The target is the lasso peptide biosynthesis B2 protein from Actinomycetes.

Target sequence: MIAVGAARLLSGLKPVKVCAVLAFLRRGARPATEGQVLDARRAIVSASLRCAGLACLQRSLAVALLCRSRGVWPTWCTGVRTSPFDAHAWVEVAGKPVGEPYPADHYRKILTVPPLSEDR

Starting nanobody, numbered sequentially along the chain: EVQLVESGGGLVQPGGSLTLSCAASGFTVRDSPMAWYRQAPGKKRELVAGIYFFGSTIYMDSVKGRFTISRDNAKNSVYLQMNSLRAEDTAVYYCARRDPRYPGDDPYYHWGQGTLVTVSS

Computed backbone of the complex, before any changes:
Amino acid sequence: MIAVGAARLLSGLKPVKVCAVLAFLRRGARPATEGQVLDARRAIVSASLRCAGLACLQRSLAVALLCRSRGVWPTWCTGVRTSPFDAHAWVEVAGKPVGEPYPADHYRKILTVPPLSEDR
Amino acid sequence: EVQLVESGGGLVQPGGSLTLSCAASGFTVRDSPMAWYRQAPGKKRELVAGIYFFGSTIYMDSVKGRFTISRDNAKNSVYLQMNSLRAEDTAVYYCARRDPRYPGDDPYYHWGQGTLVTVSS
């Protein structure tokens, strides 16, 4: 619930501020595994009807924040496409979207916040 | 049930202005990427403007500086302010949104019925 509440508040900020907060929070976290991200995603969607059924931005933020509370960090992403117009927010592990039906290149990435220590 | 209802179209002289409205129900516009498209006779439907999370927007080049997309979360509505209208802006304008429940399926892009804008002297 705290991660869901924090994600909702973050989603109301400008993108520079959101990225700054996430870049600060990822400090000290290890890269998440796919299983850790899936577990966090399941917890978030079971705890929040909003995150289960509608708000990809809030869901992706809540997953990243919950992972951080568990000592890990996924790559947090946003992206757009123009044919047809769509925008999405998701998380990745090792370049692979987690819990998403589309491959990594389905959207053109706009914002990313990867883990610091092992994403090189 | 998702519904998109456009309004505000009409006949206007070149250089004039119109405001199009799209009233949404069945989802929250704050949480969904929303777009305006237009289709002129004999042409393919084309993206005019889009608005997505953080209030970020995109516009086709020919409308930049003349058109502004916006949303009002309290009214669950999206708007297109059209200024300095030209004859080539004549088209049926559609409000549109992709249904996030059906990822991977293009047929689940939600469209309104459209509102006609005619720019004519």

All structures and binding effects here are model predictions, so experiments might show something different.

## Mutant 1

The predicted effect of Asp105Tyr and Tyr109Val on binding is favorable. In the binder's CDR3, Tyr105 only grazes target Pro101, much as the aspartate grazed target Tyr102. Val109 gives up packing against target Pro84 and a hydrogen bond to the target's Phe85 backbone. The contacts do not explain the gain, but this becomes the working design.

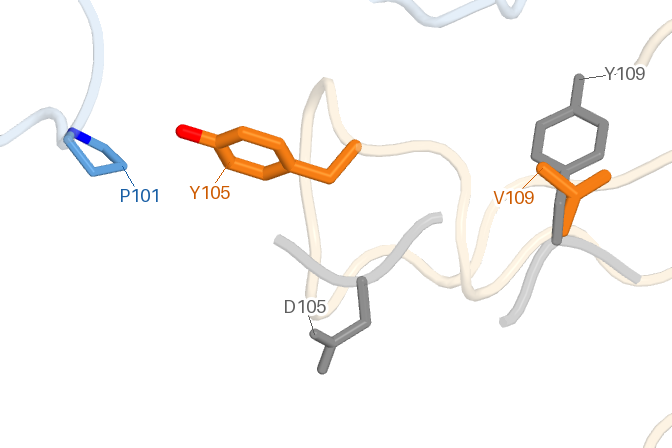
Asp105Tyr and Tyr109Val near target Pro101, with the old binder laid onto the new pose: old side chains gray, new ones orange, target blue. Only one of the repeated predictions is pictured each time, with dashes for its possible hydrogen bonds; the text goes by what most predictions agree on, which may be fewer bonds.

## Mutant 2

Checked in silico, Pro33Ile, Ile58Tyr and Val109Tyr make little difference. Ile33 in CDR1 touches target Phe85 and Ala87 as proline did, Tyr58 in CDR2 adds target Val80 and Thr82, and Tyr109 restores its hydrogen bond. Binder Ala35, however, loses target Phe85. The working design stays.

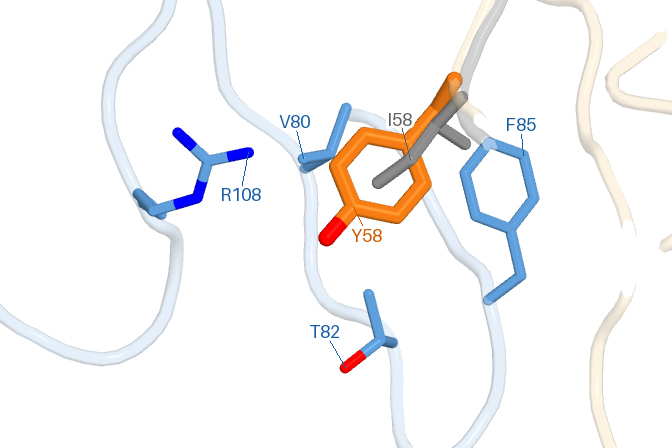
Ile58Tyr with target Val80, Thr82, Phe85 and Arg108.

## Mutant 3

With Pro100Leu and Pro103Met, the binder likely ranks far below the working design. No reliable pose emerges. Binder Pro100 had rested against target Leu54, and since proline restricts the backbone, one or both prolines may help shape CDR3. Both are retained.

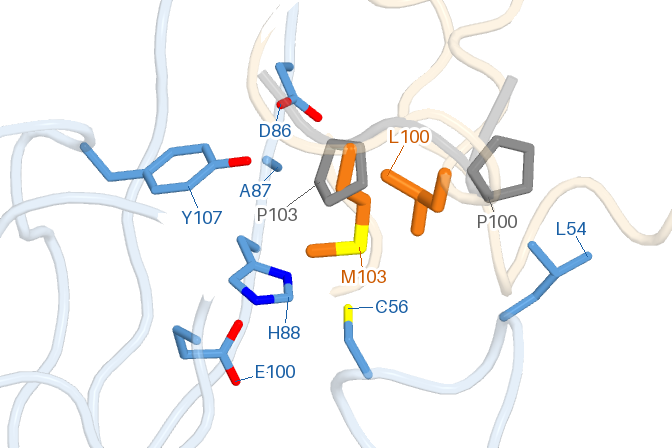
Pro100Leu and Pro103Met with target residues including Leu54, Asp86 and Tyr107.

## Mutant 4

In silico, Ile51Val, Tyr52Ile and Tyr105Val should lower affinity. In CDR2, position 51 remains marginal, and Ile52 keeps the tyrosine's target partners, Val80, Phe85 and Ala87. Val105 loses only a glancing contact. These small changes leave the decline unexplained, and the edits are dropped.

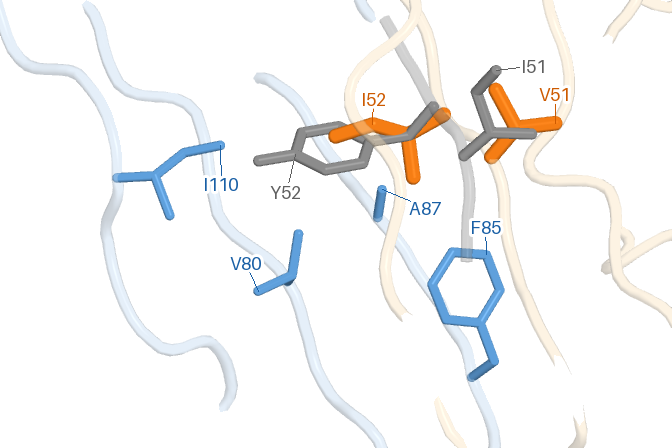
Tyr52Ile and Ile51Val with target Val80, Phe85, Ala87 and Ile110.

## Mutant 5

For Phe53Val and Ser56Arg, the computed effect on binding is strongly unfavorable. The mutant cannot be placed with confidence and is discarded. Phe53 in CDR2 had lain against target Leu57, Thr78, Ala87 and His88. Valine may be too small for that patch, or arginine too bulky and charged beside target Pro15.

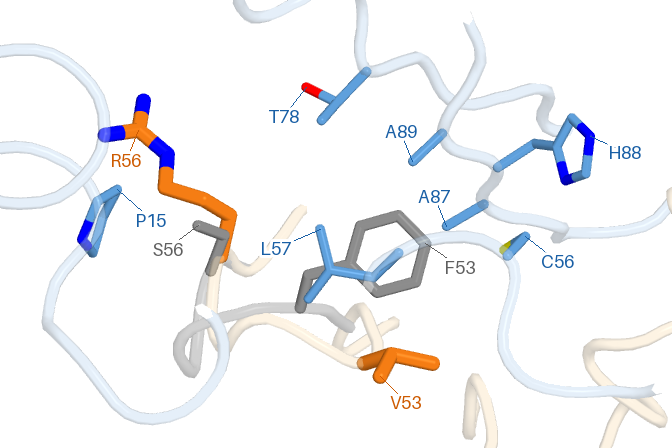
Phe53Val and Ser56Arg laid onto the earlier pose, with target Pro15, Leu57, Ala87 and His88.

## Mutant 6

Modelled together, Gly50Pro, Phe53Leu and Phe54Met look like a major downgrade. With no dependable pose, they are set aside. CDR2 loses neighboring rings, including Phe54, which had covered target Ser11, Pro15, Val18 and Leu57. Proline in place of glycine could also distort the backbone.

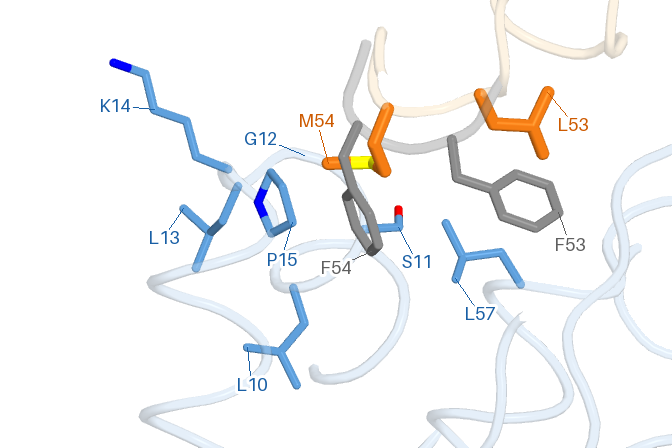
Phe54Met and Phe53Leu laid onto the earlier pose, with target Ser11, Pro15 and Leu57.

## Mutant 7

With Pro33Ile, Asp106Pro and Val109Tyr, the binder is predicted to rank above the working design. Pro106 meets target Pro84, where aspartate had no stable partner. Tyr109 regains its bond to the target's Phe85 backbone, and Ile33 keeps the proline's contacts. Comparison with mutant 2 suggests that Pro106 helps, perhaps by stiffening CDR3, although that mutant also differs at position 58. All three edits are carried forward.

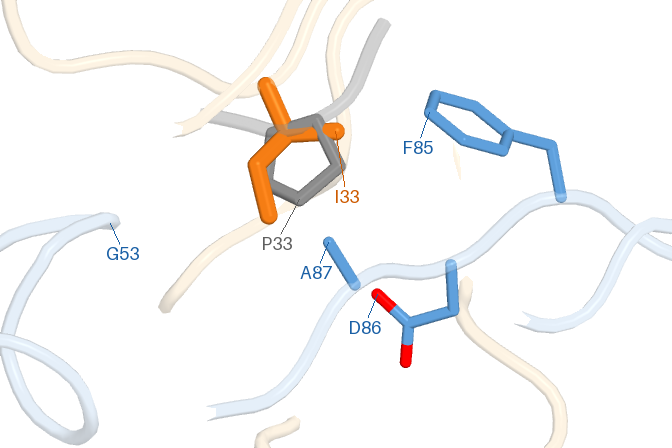
Pro33Ile with target Gly53, Phe85, Asp86 and Ala87.

## Mutant 8

In silico, Phe54Leu and Ile58Tyr should leave affinity about the same. The smaller Leu54 loses target Leu13, Lys14, Trp76 and Leu111, while Tyr58 gains a hydrogen bond to target Arg108. Loss and gain may cancel, and neither edit is adopted.

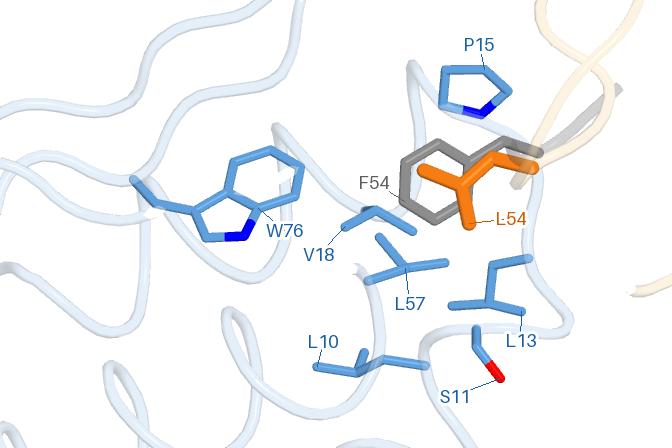
Phe54Leu with target Leu13, Pro15, Val18, Leu57 and Trp76.

## Mutant 9

The predicted effect of Phe54Leu, Ser56Ile and Ile58Tyr on binding is neutral. Leu54 again covers less surface, and Tyr58 again bonds to target Arg108. Unlike serine, Ile56 settles against target Pro15, Thr78 and Leu111, but binder Tyr105 loses its hold on target Tyr102, possibly offsetting this. The working design is unchanged.

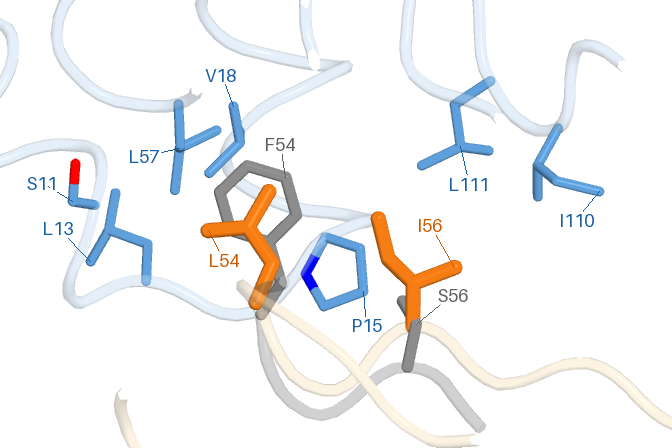
Phe54Leu and Ser56Ile with target Pro15, Leu57, Ile110 and Leu111.

## Mutant 10

Checked in silico, Tyr52Asp and Ile58Tyr look like a downgrade. Tyr52 had covered target Val80, Phe85 and Ala87, whereas the short, charged aspartate only brushes Ala87. Tyr58 adds target Ile110, perhaps too little to replace the lost nonpolar packing. The pair is not kept.

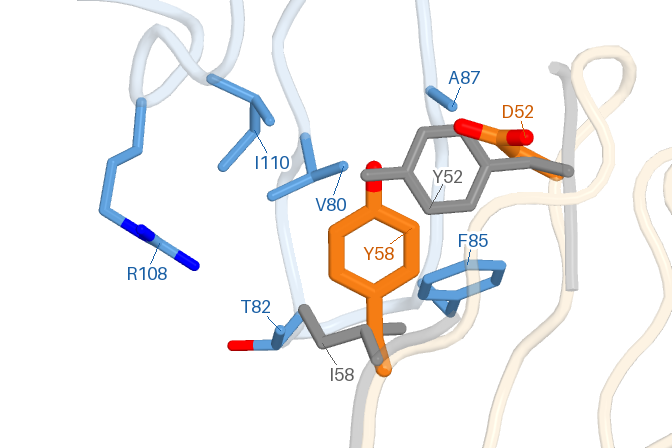
Ile58Tyr and Tyr52Asp with target Val80, Phe85, Ala87 and Ile110.

## Mutant 11

With Tyr105Asn and Pro106Ser, the binder likely ranks below the working design. In that design Tyr105 is now well embedded, lying against target Arg81, Pro84, Asp86, Tyr102 and His106. It hydrogen-bonds to target Arg81, to the target backbone at Ser83 and Pro84, and through its own backbone to target Tyr102. Neither small polar replacement holds a lasting contact, which plausibly explains the decline. Both are rejected.

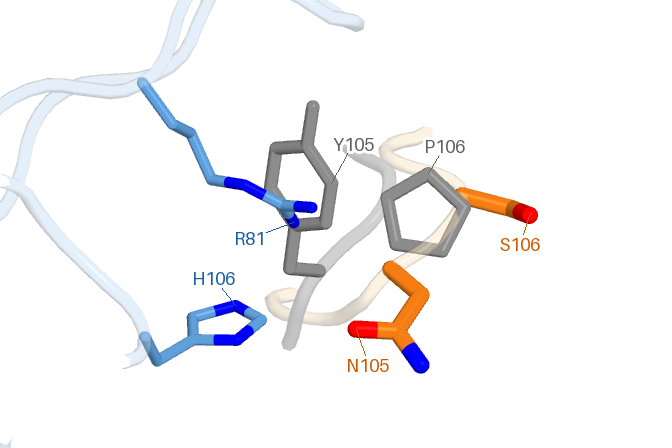
Tyr105Asn and Pro106Ser near target Arg81 and His106, with the old binder laid onto the new pose.

## Mutant 12

In silico, Tyr52Asp, Ile58Leu and Tyr105Asp should weaken binding. Positions 52 and 58 both lose target Phe85, and Asp105 keeps only target Tyr102. Any of these losses could contribute, and the working design stands.

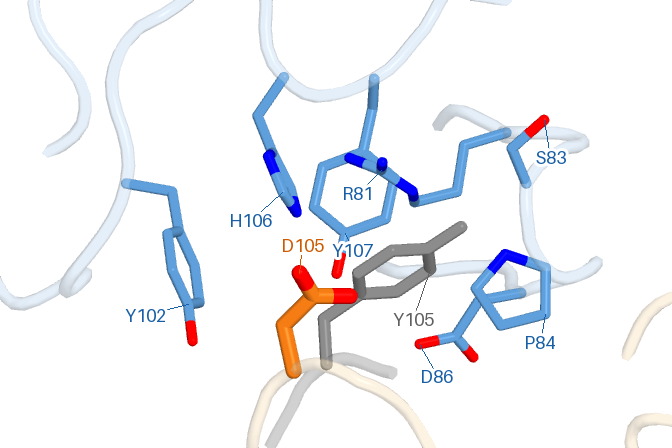
Tyr105Asp with target Arg81, Pro84, Asp86, Tyr102 and His106.

## Mutant 13

For Tyr52Asp, Phe54Leu and Ser56Ile, the computed effect on binding is favorable. Asp52 retains only target Ala87 and Leu54 only target Leu57, while Ile56 reaches a hydrophobic patch of target Pro15, Ile110 and Leu111. Each edit has appeared in a mutant that brought no gain, so the combination seems to matter. Perhaps smaller neighbors let Ile56 seat better. This becomes the working design.

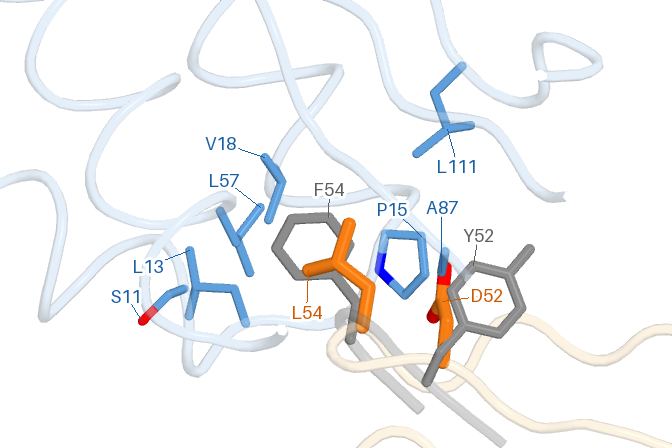
Phe54Leu and Tyr52Asp with target Pro15, Leu57, Ala87 and Leu111.

## Mutant 14

Modelled together, Phe53Val, Pro103Gln and Tyr105Arg look like a step down. Val53 leaves the ring's site at target Cys56, Leu57 and Ala87 to Ala89 for target Gly53 and Leu54. Arg105 holds only target Tyr102. Gln103 gains target Arg50, apparently too little to make up for the missing rings, and the edits are dropped.

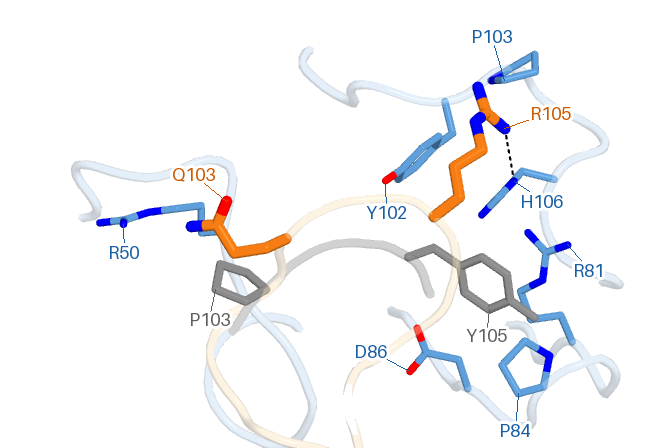
Tyr105Arg and Pro103Gln with target Arg50, Arg81, Pro84 and Tyr102.

## Mutant 15

With Ser32Asp and Tyr105Glu, the binder is expected to rank below the working design. Position 32 in CDR1 has no stable contact either way, so suspicion falls on Glu105. It touches target Tyr102 and bonds to target His106, but forfeits the tyrosine's hydrogen bonds, while binder Pro106 loses target Pro84. Neither edit is kept.

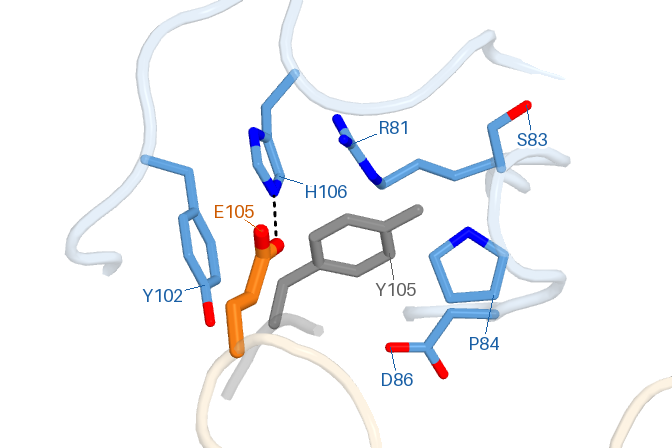
Tyr105Glu with target Arg81, Pro84, Tyr102 and His106.

## Mutant 16

In silico, Arg98Val and Pro107Asp should lower affinity sharply. Val98 removes CDR3's salt bridge to target Asp86, and Asp107 abandons the proline's packing against target Pro84 and Asp86. Binder Tyr105 also loses target Arg81. Removing a positive charge and adding a negative one probably suits this acidic spot poorly, and the mutant is discarded.

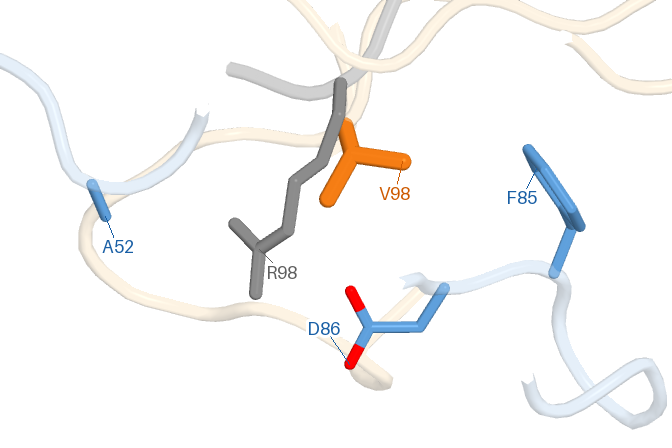
Arg98Val with target Ala52, Phe85 and Asp86.

## Mutant 17

The predicted effect of Ile33Gln, Gly50Ile and Tyr109Leu on binding is strongly unfavorable. All three positions had bordered target Phe85. Added polarity at 33, crowding at 50 or loss of the hydroxyl at 109 could be responsible, but there is no trustworthy pose to judge from. The edits are rejected.

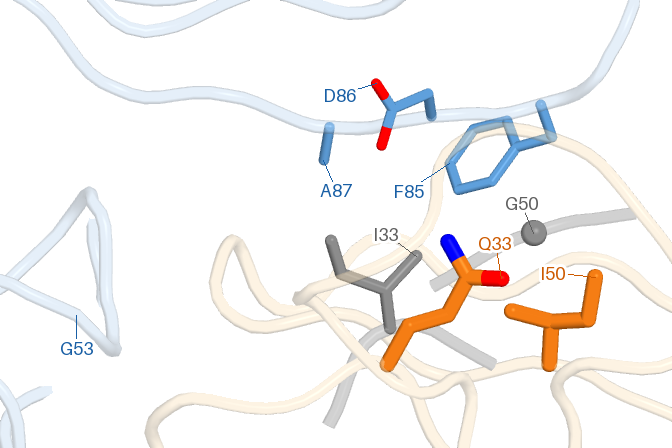
Ile33Gln and Gly50Ile with target Gly53, Phe85, Asp86 and Ala87.

## What the predictions favor

The best design is mutant 13, carrying Pro33Ile, Tyr52Asp, Phe54Leu, Ser56Ile, Asp105Tyr and Asp106Pro. It is predicted to bind far better than the start, with moderate confidence in its interface.

Final sequence: EVQLVESGGGLVQPGGSLTLSCAASGFTVRDSIMAWYRQAPGKKRELVAGIDFLGITIYMDSVKGRFTISRDNAKNSVYLQMNSLRAEDTAVYYCARRDPRYPGYPPYYHWGQGTLVTVSS

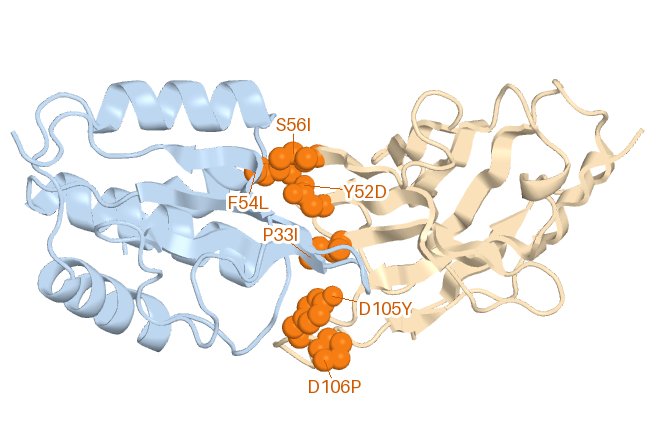
The final complex, with the target pale blue, the binder pale orange and side chains that differ from the start as orange spheres.

The predictions favor a binder that surrounds the target's stretch from Val80 to Ala89. Nonpolar binder residues Ile33, Leu47 and Ile58 enclose target Phe85, while binder Tyr37 and Tyr109 hydrogen-bond to its backbone. In CDR3, the favored residues are a positive Arg98 opposite target Asp86, prolines at 106 and 107 against target Pro84, and Tyr105, which offers both a ring and a hydroxyl. In CDR2, they are an aromatic Phe53 and a hydrophobic Ile56, the latter together with smaller residues at 52 and 54.

The changes to avoid, though each was tried only alongside others, are smaller or charged residues at binder position 105, aliphatic ones at 53, and replacement of binder Gly50, Arg98 or the CDR3 prolines.